# Fitting an antibody to a HicA family toxin

A phenylalanine on a surface loop, offering its aromatic ring to any approaching protein, is the most distinctive residue of this site on a HicA family toxin, part of a toxin-antitoxin system. The binder was an antibody Fv, made of VH and VL domains. All structures and binding effects described here were predicted by a model, and none was measured.

Target sequence: MKYSELEKKLKEFGCFDTGKQVNGHPLWFSPITEKRFKMSNHKSKEVATGTLKSILKDAGINNN

Starting antibody: VH: EVQLVQSGAEVKKPGESLKISCKGSGYIFENDRIGWVRQMPGKGLEWMGDIYPYAEHEYYSEKFKVQVTISADKSISTAYLQWSSLKASDTAMYYCARYKEGGGGAMAYWGQGTLVTVSS VL: DIVMTQTPLSLSVTPGQPASISCRSSQSLVISDGRSRLHWYLQKPGQSPQLLIYEASNRYEGVPDRFSGSGSGTDFTLKISRVEAEDVGVYYCMQSLRIPATFGQGTKVEIK

Predicted starting complex, target first:
């Protein structure tokens, strides 16, 4: 899954880019968990399996 | 105490513009997500979209995406629902609601509703 | 869109008797921590909707304990242990997992 595809999935659950960055990474917000988490400016890059799992957990989204 | 006060009832003709408001009070600004819900006469509830005023971020139901604009002015704790050109099918009650903090997207605080009547 | 289906759509109840309303979703509403994004509302005649139950089973503050919610995933139930006159109105379930949020068709509860 590319970061662009992950962004589309996150948006379907109401997550969004806050417009802020941490160490050059865009900071996203999940209304499900009320947590913020880092994404990537490299939209076409594949998301590492461990990173994908961590992001989905922080967002409160099941990986299915 | 959380309160949502909506603007008054409107009687309009097809093709006219309209902007209705929802003013919030008595709550913490950072969790200020406001949704809009339509109820057509004698019908059920329909979620139209919401706004997170802190991030100025909106989501729309695809059904309403081209028909309305959702906006907010966080300096006066007010959300808006706006039509550029009303249709008779827009005749409905419109509610604003705020989500419960930690409620998983449950809408806990509801405005009194704004009745919009569009008739030729 | 996630389709929410309520049954029955109308219910006529003798005062003091129990009532039960079913809500089914076209997709699982479970989030990563096991909770379900399913909520129940009551709209009394001439009033705005009011929250009764959030996340399937949590009673909202001020809601009488005769109201209870159960279920997970796709199948949910709202129960009223003893229906009172003030419980008349239309009951809605709503999912908040995916955009757009969607409501069931509503269940109208009346007193016989």
């Amino acid at each position: 899954m590319k970061y662009s595809e992950l962004e589309k999935k996150l948006k379907e659950f109401g997550c969004f880019d806050t417009g802020k960055q941490v160490n050059g990474h865009p900071l996203w917000f999940s209304p499900i968990t009320e947590k913020r988490f880092k994404m990537s400016n490299h939209k076409s890059k594949e998301v590492a399996t461990g990173t994908l799992k961590s992001i989905l957990k922080d967002a409160g989204i099941n990986n299915n | 105490e959380v309160q949502l006060v909506q603007s008054g009832a409107e009687v309009k003709k097809p093709g006219e513009s309209l902007k209705i408001s929802c003013k919030g009070s008595g709550y913490i600004f950072e969790n200020d997500r406001i949704g809009w819900v339509r109820q057509m006469p004698g019908k059920g509830l329909e979620w139209m979209g919401d706004i997170y005023p802190y991030a100025e971020h909106e989501y729309y139901s695809e059904k309403f995406k081209v028909q309305v604009t959702i906006s907010a002015d966080k300096s006066i704790s007010t959300a808006y629902l706006q039509w550029s050109s009303l249709k008779a099918s827009d005749t409905a009650m419109y509610y604003c609601a705020r989500y419960k903090e930690g409620g998983g997207g449950a809408m806990a605080y509801w405005g009194q509703g704004t009745l919009v009547t569009v008739s030729s | 869109d996630i389709v929410m289906t309520q049954t029955p759509l109308s219910l006529s109840v003798t005062p003091g008797q129990p009532a039960s309303i079913s809500c089914r979703s076209s997709q699982s509403l479970v989030i990563s921590d096991g909770r379900s994004r399913l909520h129940w509302y009551l709209q009394k005649p001439g009033q705005s909707p009011q929250l009764l139950i959030y996340e399937a089973s949590n009673r909202y503050e001020g809601v009488p304990d005769r109201f209870s919610g159960s279920g997970s995933g796709t199948d949910f139930t709202l129960k009223i242990s003893r229906v009172e006159a003030e419980d008349v109105g239309v009951y809605y379930c709503m999912q908040s997992l995916r955009i757009p949020a969607t409501f069931g068709q509503g269940t109208k509860v009346e007193i016989k």

Each round mutated the parent sequence, meaning the best design so far, and was compared with it. Antibody residues are marked VH or VL, and numbering runs sequentially along each chain.

## Round 1: VL 31 and 97

VL received two mutations, I to H at position 31 in CDR-L1 and L to I at position 97 in CDR-L3. The starting antibody had no reliable placement on the toxin, so neither old residue had known contacts. The pair came out behind in the prediction and was dropped. Its placement was also uncertain, leaving no structural explanation.

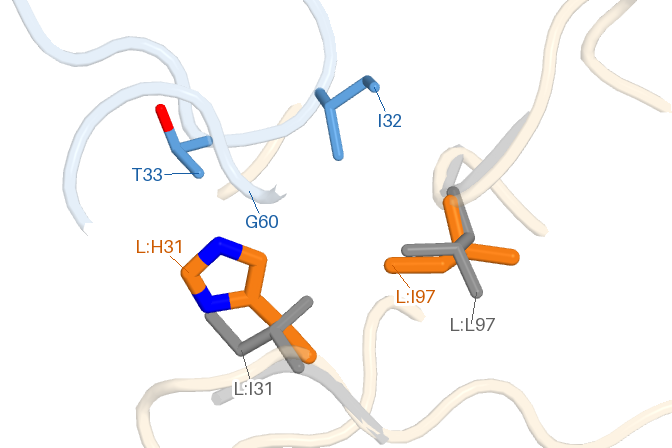
VL I to H at position 31 and L to I at position 97 with target I32, T33 and G60, the old binder overlaid on the new pose (old side chains gray, new orange, target blue). Here and below, any dashes link polar atoms that lie close in one sampled model; only those that persist from model to model count as bonds in the text.

## Round 2: VL 99

In CDR-L3, I to E at position 99 put an acid in place of a hydrophobic VL residue with no known partner. The prediction put it behind the parent sequence, still without a dependable pose, and it was discarded.

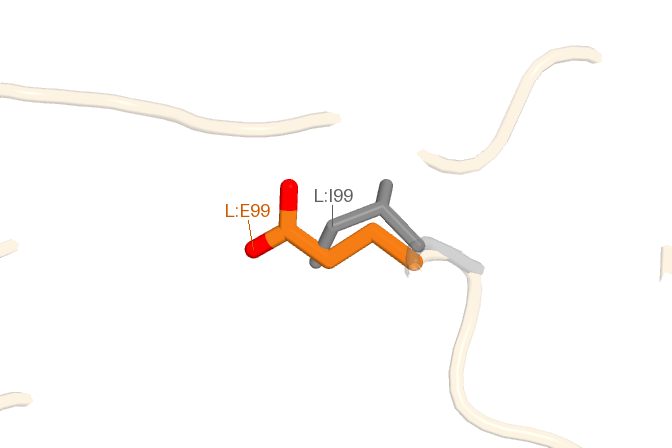
VL I to E at position 99, the old binder overlaid on the new pose, with no target residue close enough to draw.

## Round 3: VH 59 and 102

VH took Y to N at position 59 in CDR-H2 and G to H at position 102 in CDR-H3, neither with established contacts. The variant came out about level in the prediction. Its placement remained unresolved, and the parent sequence stayed.

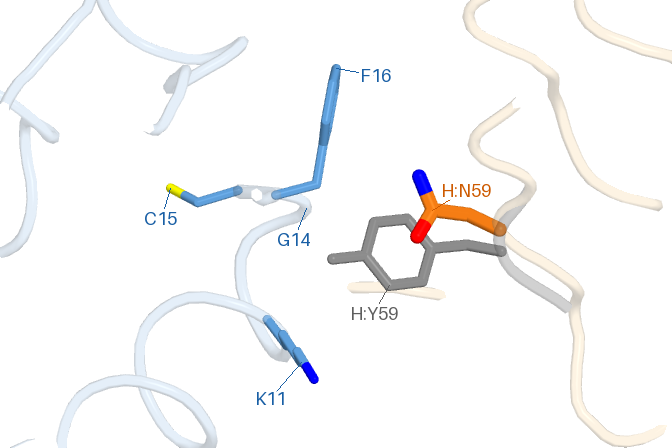
VH Y to N at position 59, with target K11, G14, C15 and F16.

## Round 4: VH 33 and VL 31

R to W at position 33 of VH, in CDR-H1, was paired with I to N at position 31 of VL. What the old residues touched was unknown. This combination fell behind in the prediction and was set aside, with no trustworthy pose to show why.

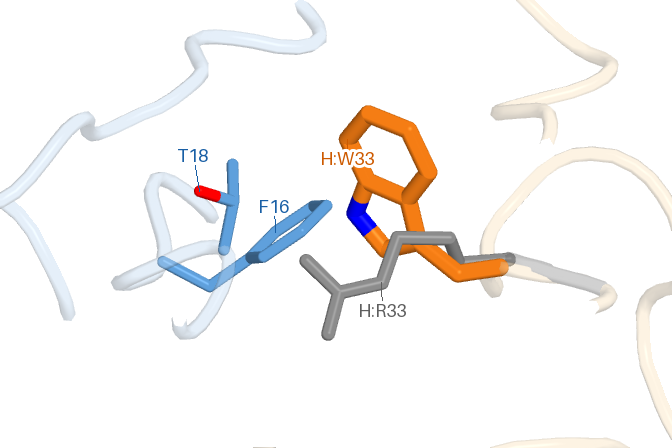
VH R to W at position 33, with target F16 and T18, the old binder overlaid on the new pose.

## Round 5: VH 57

H to K at position 57 replaced a CDR-H2 histidine that had no assignable contacts. The variant came out far ahead in the prediction and became the parent sequence. The antibody now had a well-defined pose, with VH K57 lying against target F16. Lysine's hydrocarbon stem can cover an aromatic ring, and its positive tip may have suited the nearby target D17, although no salt bridge was assigned.

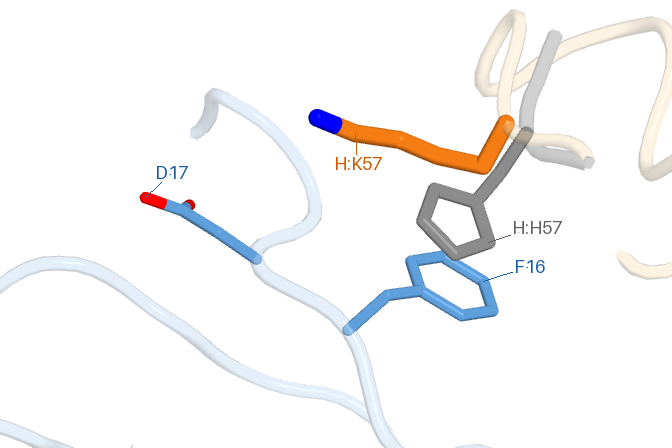
VH H to K at position 57, with target F16 and D17.

## Round 6: VH 57

K to Y at position 57 exchanged the VH lysine resting on target F16 for an aromatic residue. Tyrosine came out behind in the prediction, so lysine stayed. The pose became uncertain again, suggesting that a ring could not replace lysine's flexibility or charge.

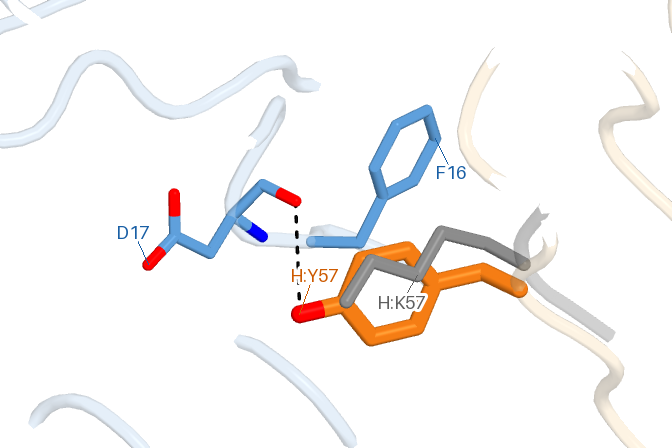
VH K to Y at position 57, with target F16 and D17.

## Round 7: VH 59 and 103

VH received Y to W at position 59 and, in CDR-H3, G to E at position 103. The tyrosine had covered target G14 and hydrogen-bonded to the C15 backbone, while the glycine had grazed target E34.

The pair finished behind in the prediction and was dropped. VH W59 met target F16, VH E103 found no lasting partner, and the antibody shifted, losing the salt bridge from VH E30 to target K20. Removing the tyrosine hydroxyl may have contributed, but the two effects could not be separated.

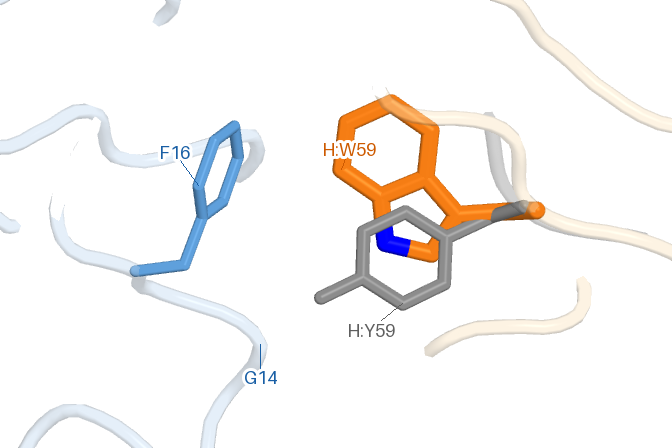
VH Y to W at position 59, with target G14 and F16, the old binder overlaid on the new pose.

## Round 8: VL 98

R to K at position 98 changed a CDR-L3 arginine that formed a salt bridge with target E12 and leaned on F13. Lysine came out ahead in the prediction and was carried forward. It retained the F13 contact without the salt bridge. That bridge was apparently dispensable, though the contacts did not explain the gain.

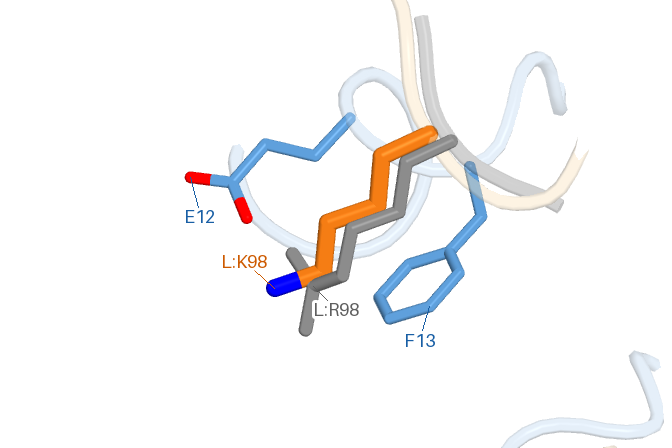
VL R to K at position 98, with target E12 and F13.

## Round 9: VH 31 and 57

VH took N to D at position 31 in CDR-H1 and K to H at position 57. The old residues had touched target F29 and F16, respectively. The prediction placed this variant far behind, and it was not kept.

VH D31 gained a salt bridge to target K20 and a backbone hydrogen bond with R36, and VH H57 still touched F16. However, the pose moved, breaking the salt bridge from VH E30 to target R36 and hydrogen bonds to target C15 and G60. The new bonds probably failed to repay those losses.

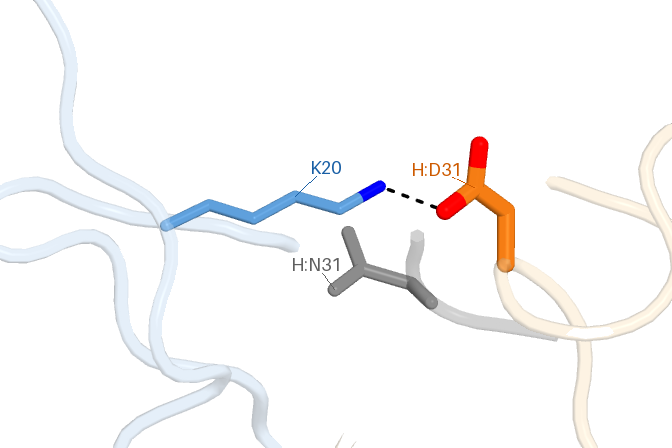
VH N to D at position 31, with target K20, the old binder overlaid on the new pose.

## Round 10: VH 57

K to D at position 57 reversed the charge of the VH residue on target F16. Aspartate came out far behind in the prediction, and lysine remained. No reliable pose survived. A short acid offers the ring little hydrocarbon and might be repelled by target D17, consistent with lysine also outperforming histidine and tyrosine here.

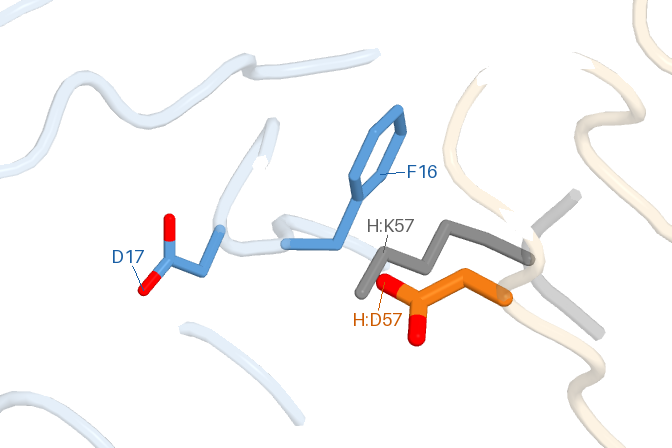
VH K to D at position 57, with target F16 and D17.

## Round 11: VH 55 and 101

VH received A to Y at position 55 in CDR-H2 and E to K at position 101 in CDR-H3. The alanine had touched target F16, while the glutamate had no consistent partner. Together they moved ahead in the prediction, and both entered the parent sequence.

VH Y55 spanned target F16 and T18, VH K101 brushed target E34, and VH Y52 gained contact with target F29. Broader packing, a more suitable charge near E34, or both could account for the gain.

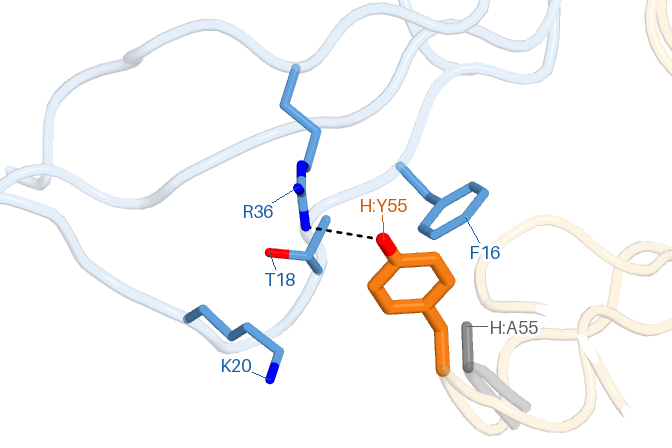
VH A to Y at position 55, with target F16, T18, K20 and R36.

## Round 12: VH 100 and VL 32

K to G at position 100 of VH, in CDR-H3, accompanied S to L at position 32 of VL, in CDR-L1. The lysine had made no stable target contact. The serine had rested on target G60, hydrogen-bonding to its backbone through both side chain and main chain.

The variant came out ahead in the prediction, and both mutations were kept. VL L32 preserved the main-chain bond and reached target K57, while VH E30 settled against target R36. Added hydrophobic contact may have outweighed the lost hydroxyl, although VH G100, still without a partner, could have helped by reshaping its loop.

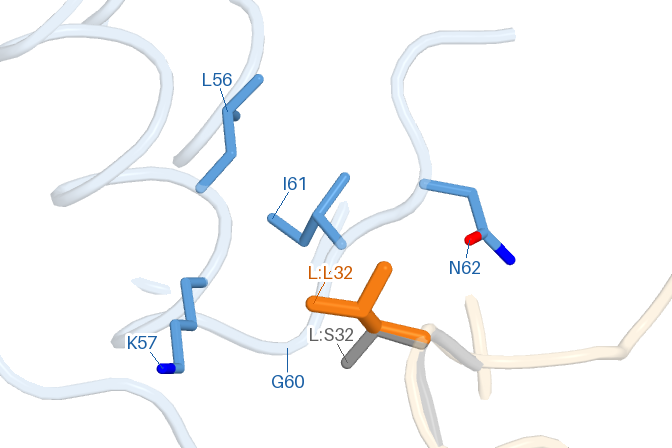
VL S to L at position 32, with target L56, K57, G60, I61 and N62.

## Round 13: VL 37

R to K at position 37 shortened a CDR-L1 side chain that lay against target I32. The mutation came out behind in the prediction and was dropped. Lysine only skimmed I32, and VH Y54 lost its hydrogen bond to target K20. Arginine's reach and flat end group probably covered the isoleucine better.

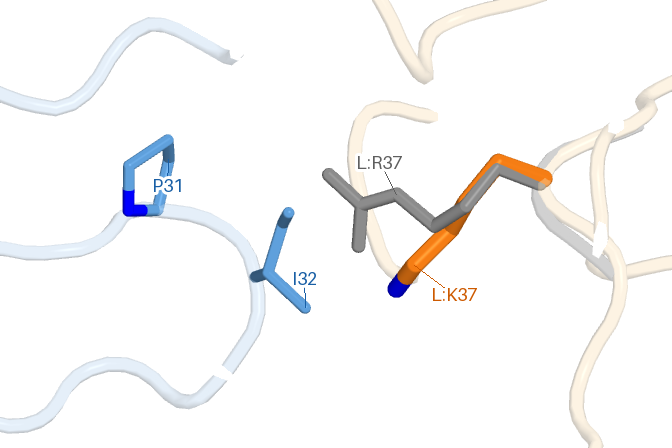
VL R to K at position 37, with target P31 and I32.

## Round 14: VL 32

L to Y at position 32 enlarged the VL residue contacting target K57 and G60. The prediction was roughly a tie, so leucine stayed. Tyrosine kept those contacts and the main-chain bond and added target T33, suggesting room for bulk but little reward for it.

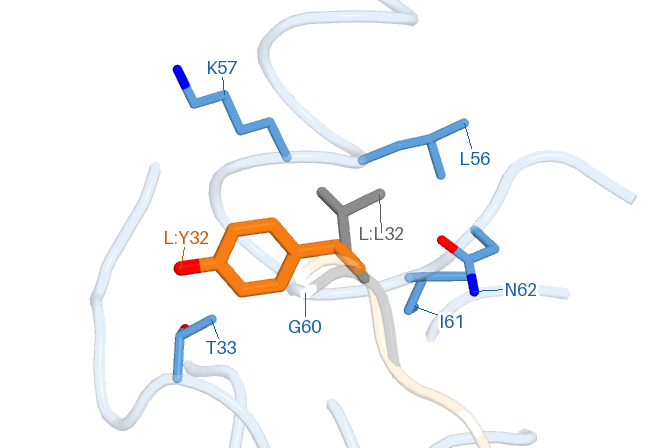
VL L to Y at position 32, with target T33, K57 and G60.

## Round 15: VH 54 and 55

CDR-H2 received Y to F at position 54 and Y to R at position 55. VH Y54 had touched and hydrogen-bonded to target K20, while VH Y55 had covered target F16 and T18 and hydrogen-bonded to R36.

This pair landed far behind in the prediction and was discarded. VH F54 contacted target F16 instead of K20. VH R55 kept the packing and bonded to the target T18 backbone, but the salt bridge from VH E30 to target R36 disappeared. Losing both hydroxyls and adding positive charge plausibly disrupted the fit to this basic patch.

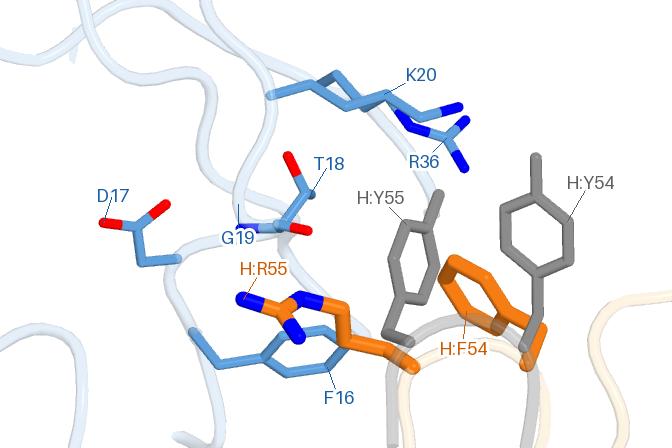
VH Y to F at position 54 and Y to R at position 55, with target F16, T18, K20 and R36.

## Round 16: VH 31

N to I at position 31 made the VH residue on target F29 hydrophobic. It came out about even in the prediction and was not adopted. Isoleucine also touched F29, and any benefit may have been offset by lost packing against target K20 and R36.

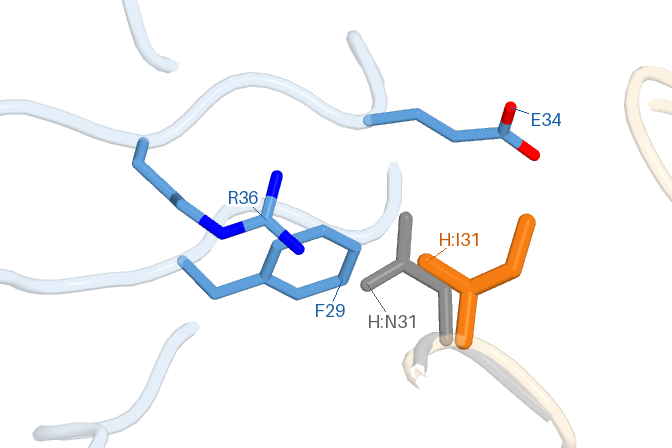
VH N to I at position 31, with target F29, E34 and R36.

## Round 17: VH 31 and 33

VH took N to D at position 31 and R to L at position 33. The asparagine had rested on target F29, and the arginine had just reached target P31. The variant trailed far behind in the prediction, leaving the parent sequence unchanged.

Neither new residue held a target contact, and despite small gains elsewhere, VH E30 lost its salt bridge to target R36. The more negative loop may have sat differently, but neither mutation was tested alone.

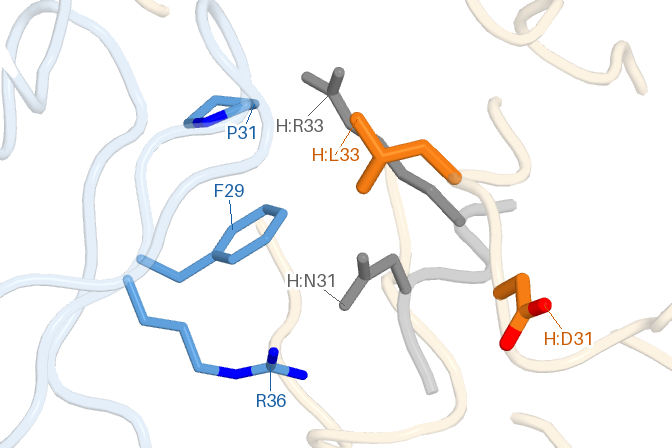
VH N to D at position 31 and R to L at position 33, with target F29, P31 and R36.

## Round 18: VH 102

G to N at position 102 added a side chain where the VH backbone hydrogen-bonded to target E34. The prediction showed little change, and glycine was retained. Asparagine made no lasting target contact, which suggested that the lost bond had contributed little.

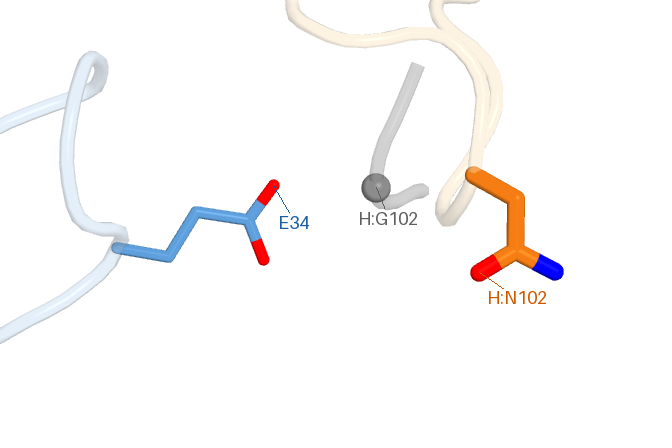
VH G to N at position 102, with target E34.

## The resulting antibody

The best design was the parent sequence established in round 12, far ahead of the start in the prediction. It carried VH Y55, K57, G100 and K101, together with VL L32 and K98.

Final antibody: VH: EVQLVQSGAEVKKPGESLKISCKGSGYIFENDRIGWVRQMPGKGLEWMGDIYPYYEKEYYSEKFKVQVTISADKSISTAYLQWSSLKASDTAMYYCARYGKGGGGAMAYWGQGTLVTVSS VL: DIVMTQTPLSLSVTPGQPASISCRSSQSLVILDGRSRLHWYLQKPGQSPQLLIYEASNRYEGVPDRFSGSGSGTDFTLKISRVEAEDVGVYYCMQSLKIPATFGQGTKVEIK

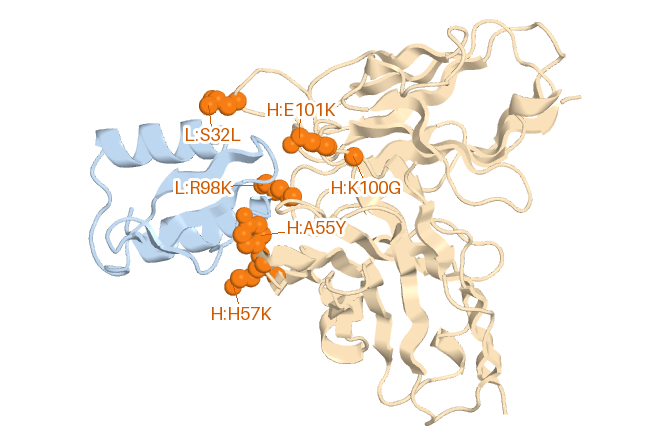
The whole final complex, with the target pale blue, the binder pale orange and side chains that differ from the start as orange spheres.

## What this target wants from a binder

The predictions favored surrounding target F16 with CDR-H2, using tyrosines at VH 52, 55 and 59 and a long, positive side chain at VH 57. Lysine there gave the largest predicted gain. The basic target residues K20 and R36 were best met by an acid at VH 30 and tyrosine hydroxyls at VH 54 and 55. Every variant that lost the salt bridge to R36 while keeping a defined pose came out far behind.

On the VL side, the favored design placed arginine at 37 against target I32 and leucine at 32 against target K57 and G60, where tyrosine served about equally. VL L97 and K98 covered target F13, and backbone hydrogen bonds tied VL 32 and 99 to target G60 and E12.

The predictions argued against histidine, tyrosine or aspartate at VH 57 and lysine at VL 37. Less certainly, because these mutations came in pairs, they also disfavored aspartate at VH 31, tryptophan at VH 59 and replacing the tyrosines at VH 54 and 55. Overall, they favored preserving the packing around target F16 and the neighboring polar network over gaining an isolated new bond.